Designing a minibinder against a bacterial MOSC domain

A cysteine sits in a loop of our target, a bacterial MOSC domain-containing protein, with a histidine nearby and many arginines and lysines across the surrounding site. An 87-residue minibinder meets this surface mainly through a loop near its N terminus, the start of its first strand and its second helix.

Target sequence: MPEQSSLQTLFDTLPQTGRVEWIGIRPARGEPMQALDSVSVTPGKGLEGDRFKGRETSKRQVTLIQKEHLHAIASCLHREAIEPEIFRRNIVVSGLNLLALKDKRFRIGGVVLEYTGLCHPCSKMETALGPGGYNAMRGHGGITTRVVEGGELALGDGVQALL

Starting binder: GLNTSPSAEDFNDFEYELFLEIDEDGRLNAVMRIVADKEEIGTVSAFDVLVALMSFAESEGVSLDESSFRPVYDEDGTEVDVYVRAR

Predicted structure:
């Protein structure tokens, strides 16, 4: 039988380093997202200027989605690209499989985040993306996180698991 | 209560979490906990909540009985737990 430490080694072998490609906040309910070059992040409050309201234990303080998944969604819809603002996630990351961050903490700039779950699409994505948009986004909706350590993060910052 | 009209808002701009829970009868449920004041909860689309629960359950390998959809409000009116029972 494989050792438990061998499984942990497999799950913790994560040489990938992601990059922050896009940052956005939701200034008010239903309003378009506002793109930013950099942002302050605070435990219990998420990104400065975002409408998120909660506590330090809240599990949806900062949301992330993969740039590769934006391309996959666009491809399924026969489009060349789809603007990040439509998805209403805070951070677009390339070069790192966000699912591999399950049960882990990770750093972006001065900020430490903790994976808390998948961020599932809602039916309003059908309106936002058009017919088939919800289904194109299923499984590609990104992740939710809790802020463990606040700080600053910016476009181009590396995204790396804390192992 | 949760809103059933087509103009109802989605949950994306609300604080929420999704989880599995075994109830007192030993049955598995998918649960969405939404934190919002009473006026805001009344704007949340019941249909979108159900869709989110179905997607979450799918990702967990769980089949749900959508007819068991059941919101439970706290006494302060600042939280709703929406249950859907596994088949």
């Amino acid at each position: 039988m494989p050792e438990q430490s061998s499984l942990q080694t497999l799950f913790d072998t994560l040489p990938q380093t992601g990059r922050v490609e896009w940052i956005g906040i939701r200034p008010a309910r239903g309003e378009p997202m506002q793109a930013l070059d950099s942002v302050s992040v605070t435990p219990g409050k998420g990104l400065e200027g975002d409408r998120f309201k909660g506590r330090e234990t809240s599990k949806r303080q900062v949301t992330l989605i993969q740039k590769e998944h934006l391309h996959a969604i666009a491809s399924c819809l026969h489009r060349e690209a789809i603007e990040p603002e439509i998805f209403r996630r805070n951070i677009v990351v390339s070069g790192l499989n966000l699912l591999a961050l399950k049960d882990k903490r990770f750093r972006i700039g001065g900020v430490v985040l903790e994976y808390t779950g998948l961020c599932h699409p809602c039916s309003k994505m059908e309106t936002a993306l058009g017919p088939g948009g919800y289904n194109a986004m299923r499984g590609h909706g990104g992740i939710t996180t809790r802020v463990v350590e606040g700080g600053e993060l910016a476009l181009g910052d590396g995204v790396q698991a804390l192992l | 209560g949760l809103n059933t009209s087509p103009s109802a808002e989605d949950f994306n701009d609300f604080e929420y979490e999704l989880f599995l829970e075994i109830d007192e009868d030993g049955r598995l449920n998918a649960v969405m906990r939404i934190v919002a004041d009473k006026e805001e909860i009344g704007t949340v689309s019941a249909f979108d909540v159900l869709v989110a629960l179905m997607s979450f359950a799918e990702s967990e390998g769980v089949s749900l009985d959508e007819s068991s959809f059941r919101p439970v409000y706290d006494e302060d009116g600042t939280e709703v737990d929406v249950y859907v029972r596994a088949r």

Every structure and outcome here is computed, and no affinity has been measured. Each variant is made from, and compared with, the best design so far, which we call the parent sequence. Substitutions always refer to the binder.

1. In the binder's loop, D10 rests against target C122 and K124, and F14 against target R29. What is your best estimate: does D10Q + F14V strengthen, weaken or preserve binding? It weakens it, by this prediction. Q10 lies against target R88 instead, while V14 only grazes R29 and R51. Losing either a negative charge near lysine or an aromatic face against arginine could be responsible.

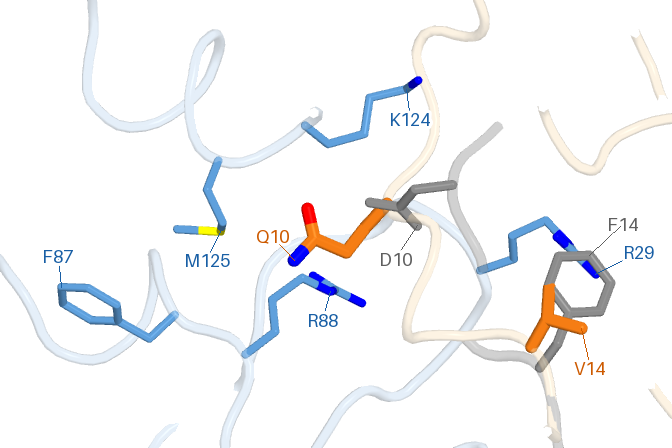
D10Q + F14V near target R29, R88 and K124, with the old binder laid onto the new pose, old side chains in gray, new ones in orange and target residues in blue. Only one of the repeated predictions is pictured each time, with dashes for its possible hydrogen bonds; only those that persist from model to model count as bonds in the text.

2. Binder D13, in the same loop, forms salt bridges with target R26 and R88 and contacts R51, while D10 lies against target C122 and K124. Is D10Q + D13L a better binder, a worse one, or equivalent? A far worse one, as modelled. No reliable pose emerges, so we cannot read new contacts. Leucine cannot pair with arginines, a plausible cost, though its effect is not isolated.

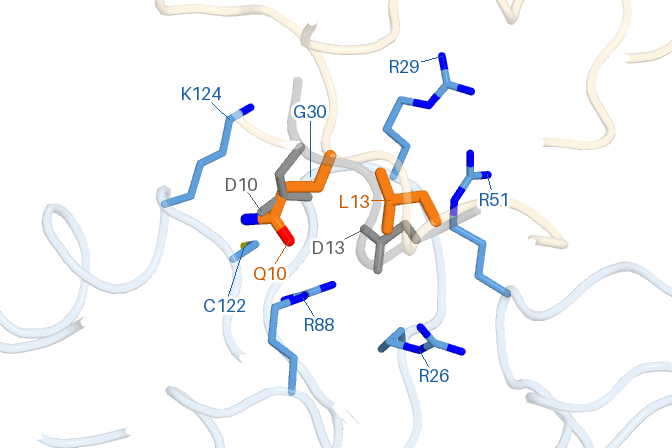
D10Q + D13L, with target R26, R51, R88, C122 and K124.

3. Return to binder D10, against target C122 and K124, and binder F14, against target R29. Does D10Y + F14Q compromise recognition? Yes, predicted recognition suffers. Both new side chains merely brush the target, and the backbone hydrogen bond from binder A8 to target K124 disappears. The loop seems less well seated, through either substitution or both.

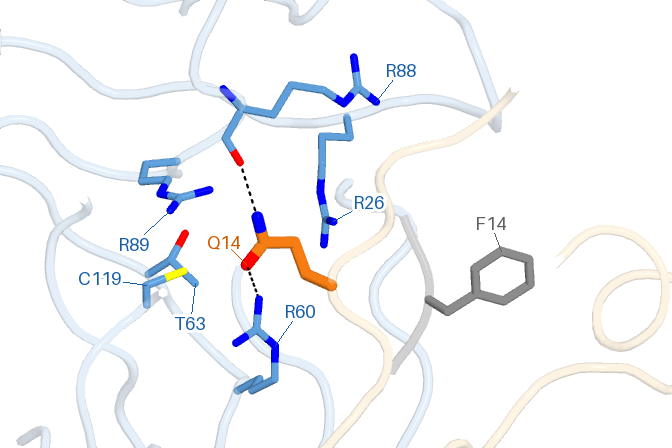
F14Q near target R26, R60 and R88, with the old binder laid onto the new pose.

4. Binder E15, at the end of the loop, leans on target F52 and S58. Would you keep E15D or drop it? Keep it; predicted binding improves greatly. D15 retains both contacts and adds a hydrogen bond to target S58. The charge is unchanged, so the likely gain is geometric: a side chain one carbon shorter places its carboxylate where the serine can meet it. E15D joins the parent sequence.

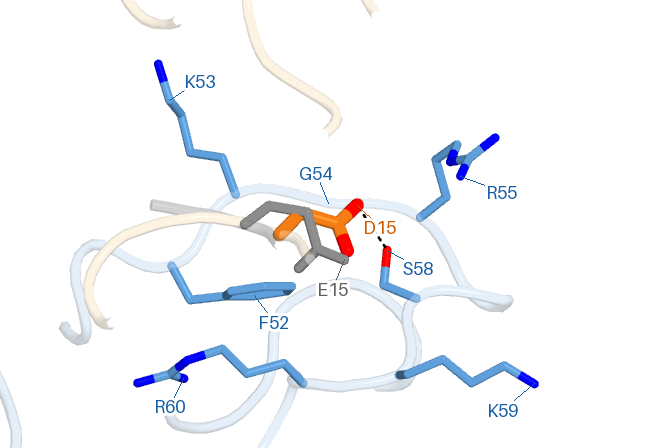
E15D, with target F52, S58 and K59.

5. The backbone of binder loop residue N12 hydrogen-bonds to target R26 and R60. In the second helix, binder S55 touches target H120 and hydrogen-bonds to Y134. Is N12Q + S55Q likely to make the binder stickier? No, it is predicted to be much less sticky. Q12 reaches target R89, H120 and C122 but loses R26, while Q55 hydrogen-bonds to both H120 and Y134. These plentiful contacts do not readily explain the drop.

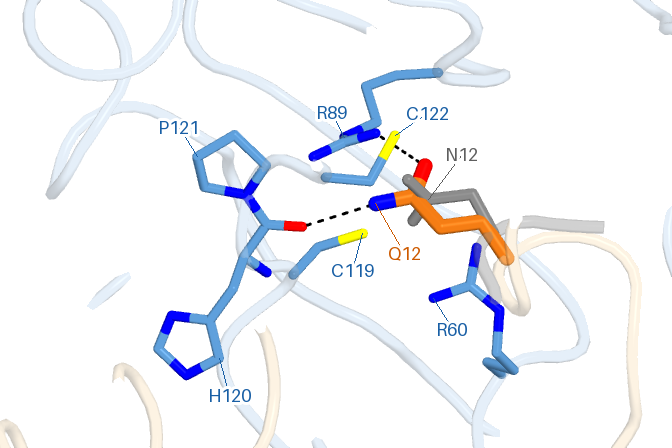
N12Q, with target R60, R89, H120 and C122.

6. Consider binder D10 alone, still against target C122 and K124. Is D10S likely to strengthen binding? No, it is expected to weaken it. Serine touches the same residues, so the difference may be electrostatic. A negative charge can help near lysine even without a salt bridge, and the glutamine and tyrosine variants also lack that charge.

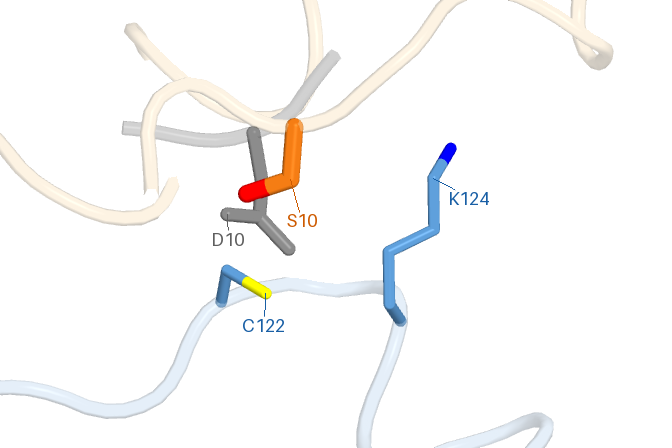
D10S beside target C122 and K124.

7. Next along the loop, binder F11 sits against target C122. Would you estimate that F11I strengthens, weakens or preserves binding? It roughly preserves it, by this calculation. Isoleucine hardly reaches the cysteine, which suggests that the ring's contact contributes little. The parent sequence stays as it is.

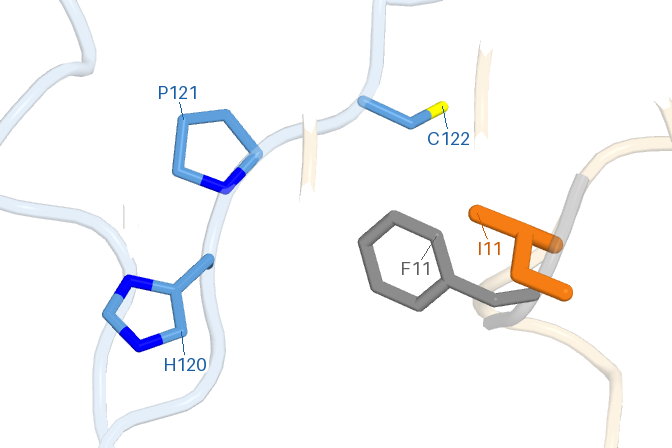
F11I, with target H120, P121 and C122.

8. Binder T43, in the first helix, just brushes target R29. Binder D48, in the second, hydrogen-bonds to the backbone and side chain of target S123. How would you rate T43E + D48R: better, worse, or equivalent? Far worse, in the prediction. The complex has no dependable pose to inspect. Arginine would replace a hydrogen-bond acceptor with a long cation near target K124, a likely problem, although T43E may contribute.

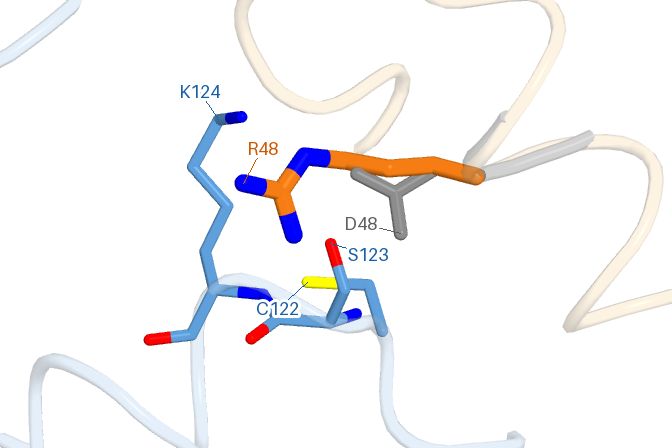
D48R near target C122, S123 and K124, with the variant laid onto the earlier design's pose.

9. Binder F11 touches target C122, while binder A52, in the second helix, scarcely reaches target H120. Does F11V + A52V compromise recognition? No, predicted recognition improves. V11 makes no lasting contact, but binder V52 and V51 now both meet the cysteine. Binder N12 gains a hydrogen bond to the backbone of target H120, and the backbone of F14 gains one to target R60. Shifting bulk from loop to helix may let both settle better, though neither substitution can be credited alone. Both enter the parent sequence.

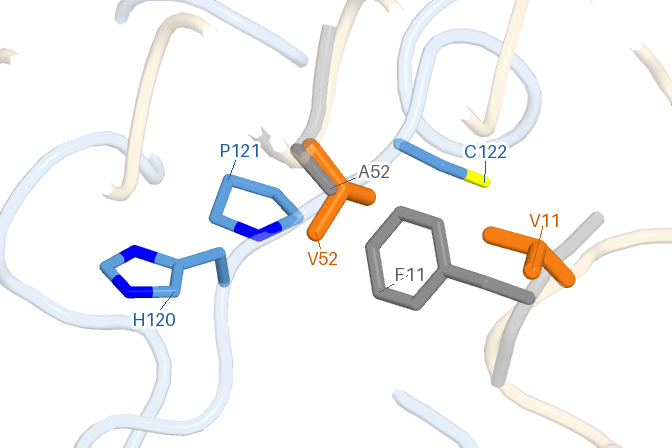
F11V + A52V, with target H120, P121 and C122.

10. Binder F56, in the second helix, lies against target H120. Would you keep F56Y or drop it? Either way; computed binding hardly shifts. Tyrosine makes the same contact, so the ring presumably does the work and the hydroxyl adds little. The parent sequence retains F56.

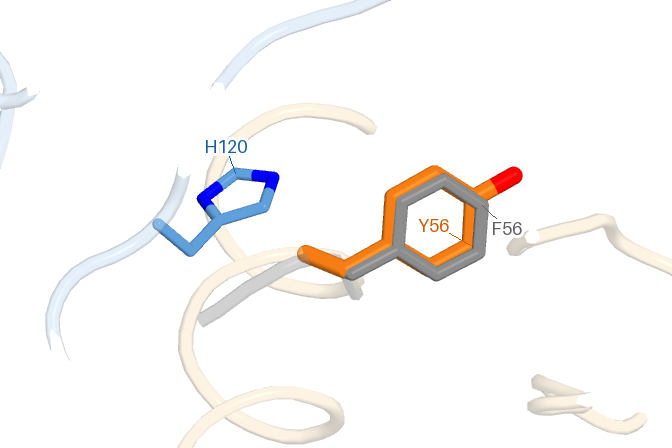
F56Y beside target H120.

11. Binder N12 now hydrogen-bonds to target R26, R60 and H120, and binder E58, in the second helix, forms a salt bridge with target R138. Is N12Q + E58Y likely to make the binder stickier? No, less sticky, as modelled. Q12 keeps its backbone bonds and touches target C122, but loses the side-chain bonds to R60 and H120. Y58 only skims R138. Either an overlong amide or the missing charge pair could account for this.

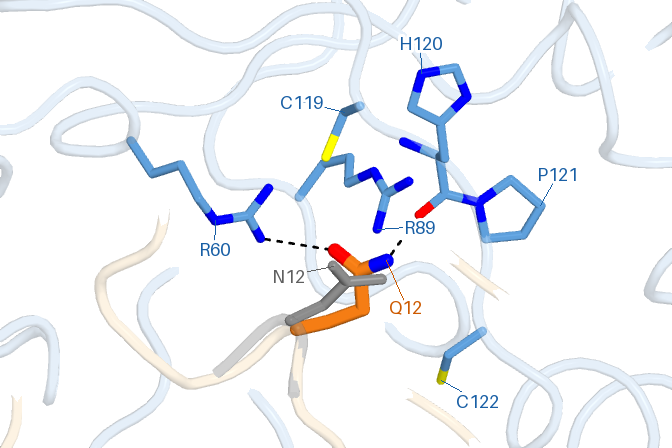
N12Q, with target R60, H120 and C122.

12. In the second helix, binder V51 contacts target C122 and Y134, and F56 contacts target H120. Is V51L + F56Y likely to strengthen binding? No, the prediction is about neutral. L51 adds a contact with target S123 and Y56 stays on H120, but binder V52 loses the cysteine. The larger leucine may simply redistribute the packing. Neither substitution is carried forward.

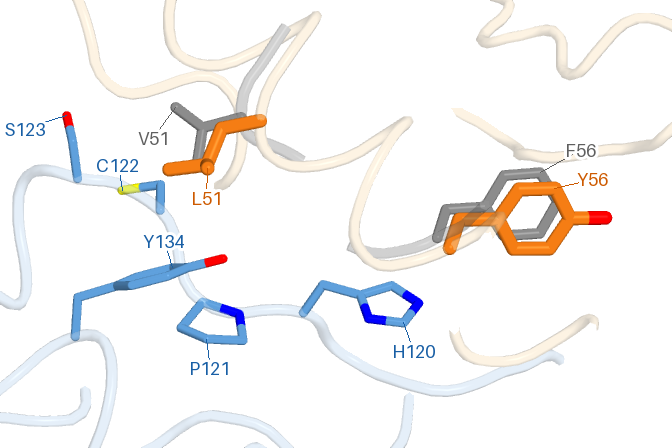
V51L + F56Y, with target H120, C122, S123 and Y134.

13. Binder D48 now touches target C122, hydrogen-bonds to S123 and forms a salt bridge with K124. Binder S55 touches target H120 and hydrogen-bonds to Y134. What is your estimate for D48E + S55V: stronger, weaker or preserved binding? Much weaker, by this prediction. E48 keeps the S123 bonds but loses C122 and the salt bridge, and V55 touches Y134 without a hydrogen bond. Binder F47 and F56 also lose contacts, suggesting that the pair unsettles the helix.

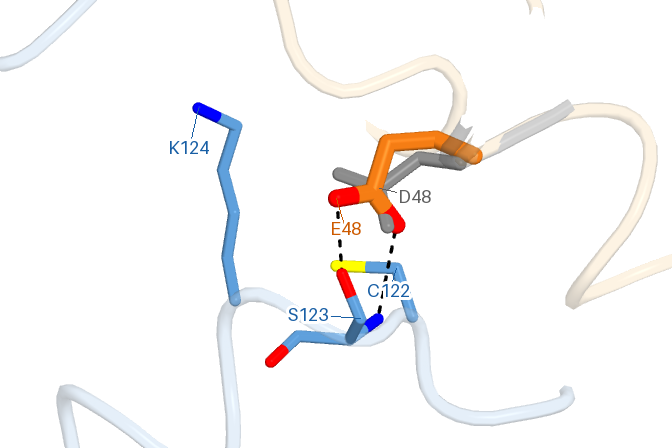
D48E, with target C122, S123 and K124.

14. Binder A8, in the loop, hydrogen-bonds through its backbone to target K124, and S55 meets target H120 and Y134. Is A8D + S55V better, worse, or equivalent? Worse, as computed. D8 hardly touches the lysine, and binder S7 takes over the backbone bond. V55 retains only H120, which binder F56 no longer contacts. The missing serine hydroxyl may matter, but so may the shifted loop.

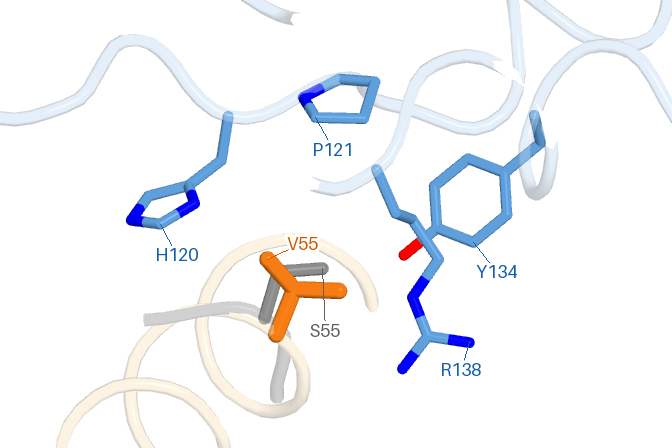
S55V, with target H120, P121, Y134 and R138.

15. Take binder D48 by itself, engaged with target C122, S123 and K124. Does D48L compromise recognition? Yes, severely, in the prediction. Leucine still lies against S123 and K124, but the hydrogen bonds and salt bridge are gone. Together with the arginine and glutamate variants, this suggests a need for a carboxylate on a short side chain.

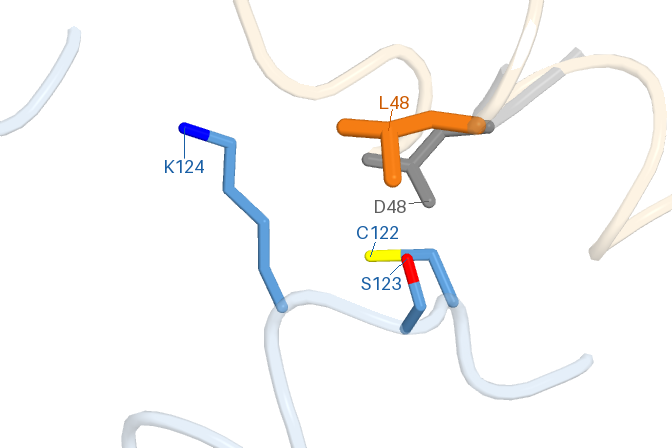
D48L, with target C122, S123 and K124.

16. Binder D15 rests on target F52 and hydrogen-bonds to S58. Would you keep D15L or drop it? Drop it; predicted binding suffers greatly. Leucine touches target F52 and G54 but cannot bond to the serine. Binder E17 also loses its packing against target K59, and binder D37 and E40 lose their salt bridges to target K53. As with glutamate here, touching F52 seems insufficient without a well-placed hydrogen bond.

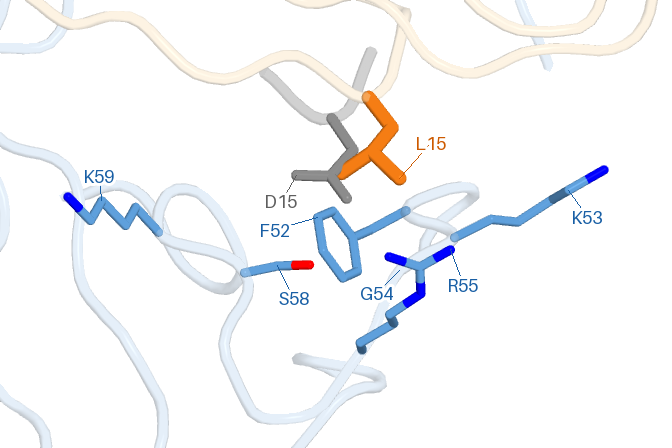
D15L, with target F52, K53, G54 and S58.

17. Binder D37, in another loop, forms a salt bridge with target K53, while binder S59, in the second helix, grazes target L118 and H120. Is D37Q + S59L likely to make the binder stickier? No, it is expected to be less sticky. Q37 holds no steady contact, binder E40 loses its own bridge to K53, and L59 still only grazes the surface. Lost charge pairing is a plausible cause, though the substitutions are not tested separately.

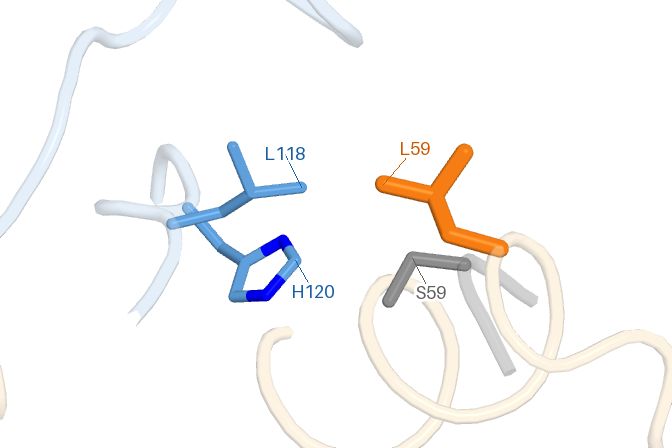
S59L, with target L118 and H120.

The best design overall is variant 9, which carries F11V + E15D + A52V. Its modelled interface is confident, and it is predicted to bind far better than the starting binder.

Final binder: GLNTSPSAEDVNDFDYELFLEIDEDGRLNAVMRIVADKEEIGTVSAFDVLVVLMSFAESEGVSLDESSFRPVYDEDGTEVDVYVRAR

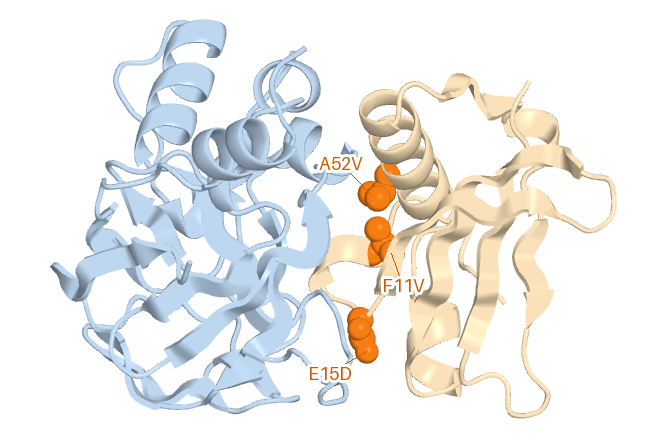
The whole final complex, with the target in pale blue, the binder in pale orange and the side chains of F11V + E15D + A52V as orange spheres.

So what does this target want from a binder? The predictions favor short acidic side chains, most clearly binder D15 at target S58, D48 at target S123 and K124, and D10 near that same lysine. Paired substitutions give less direct support to binder D13 among the target's arginines, F14 beside it in the loop, D37 at target K53 and E58 at target R138. They likewise favor compact hydrogen-bonding residues, binder N12 and S55, facing target R60, H120 and Y134.

Around target C122, the predictions favor modest hydrophobic packing from binder V51 and V52, with valine at position 11. There is some latitude, since tyrosine is tolerated at binder position 56, alone or with leucine at 51. What they disfavor is removing the binder's interface acids, above all putting leucine at 15 or 48. Variants that lengthen the polar side chains at 12, 48 or 55 also fare worse, even when they make new contacts.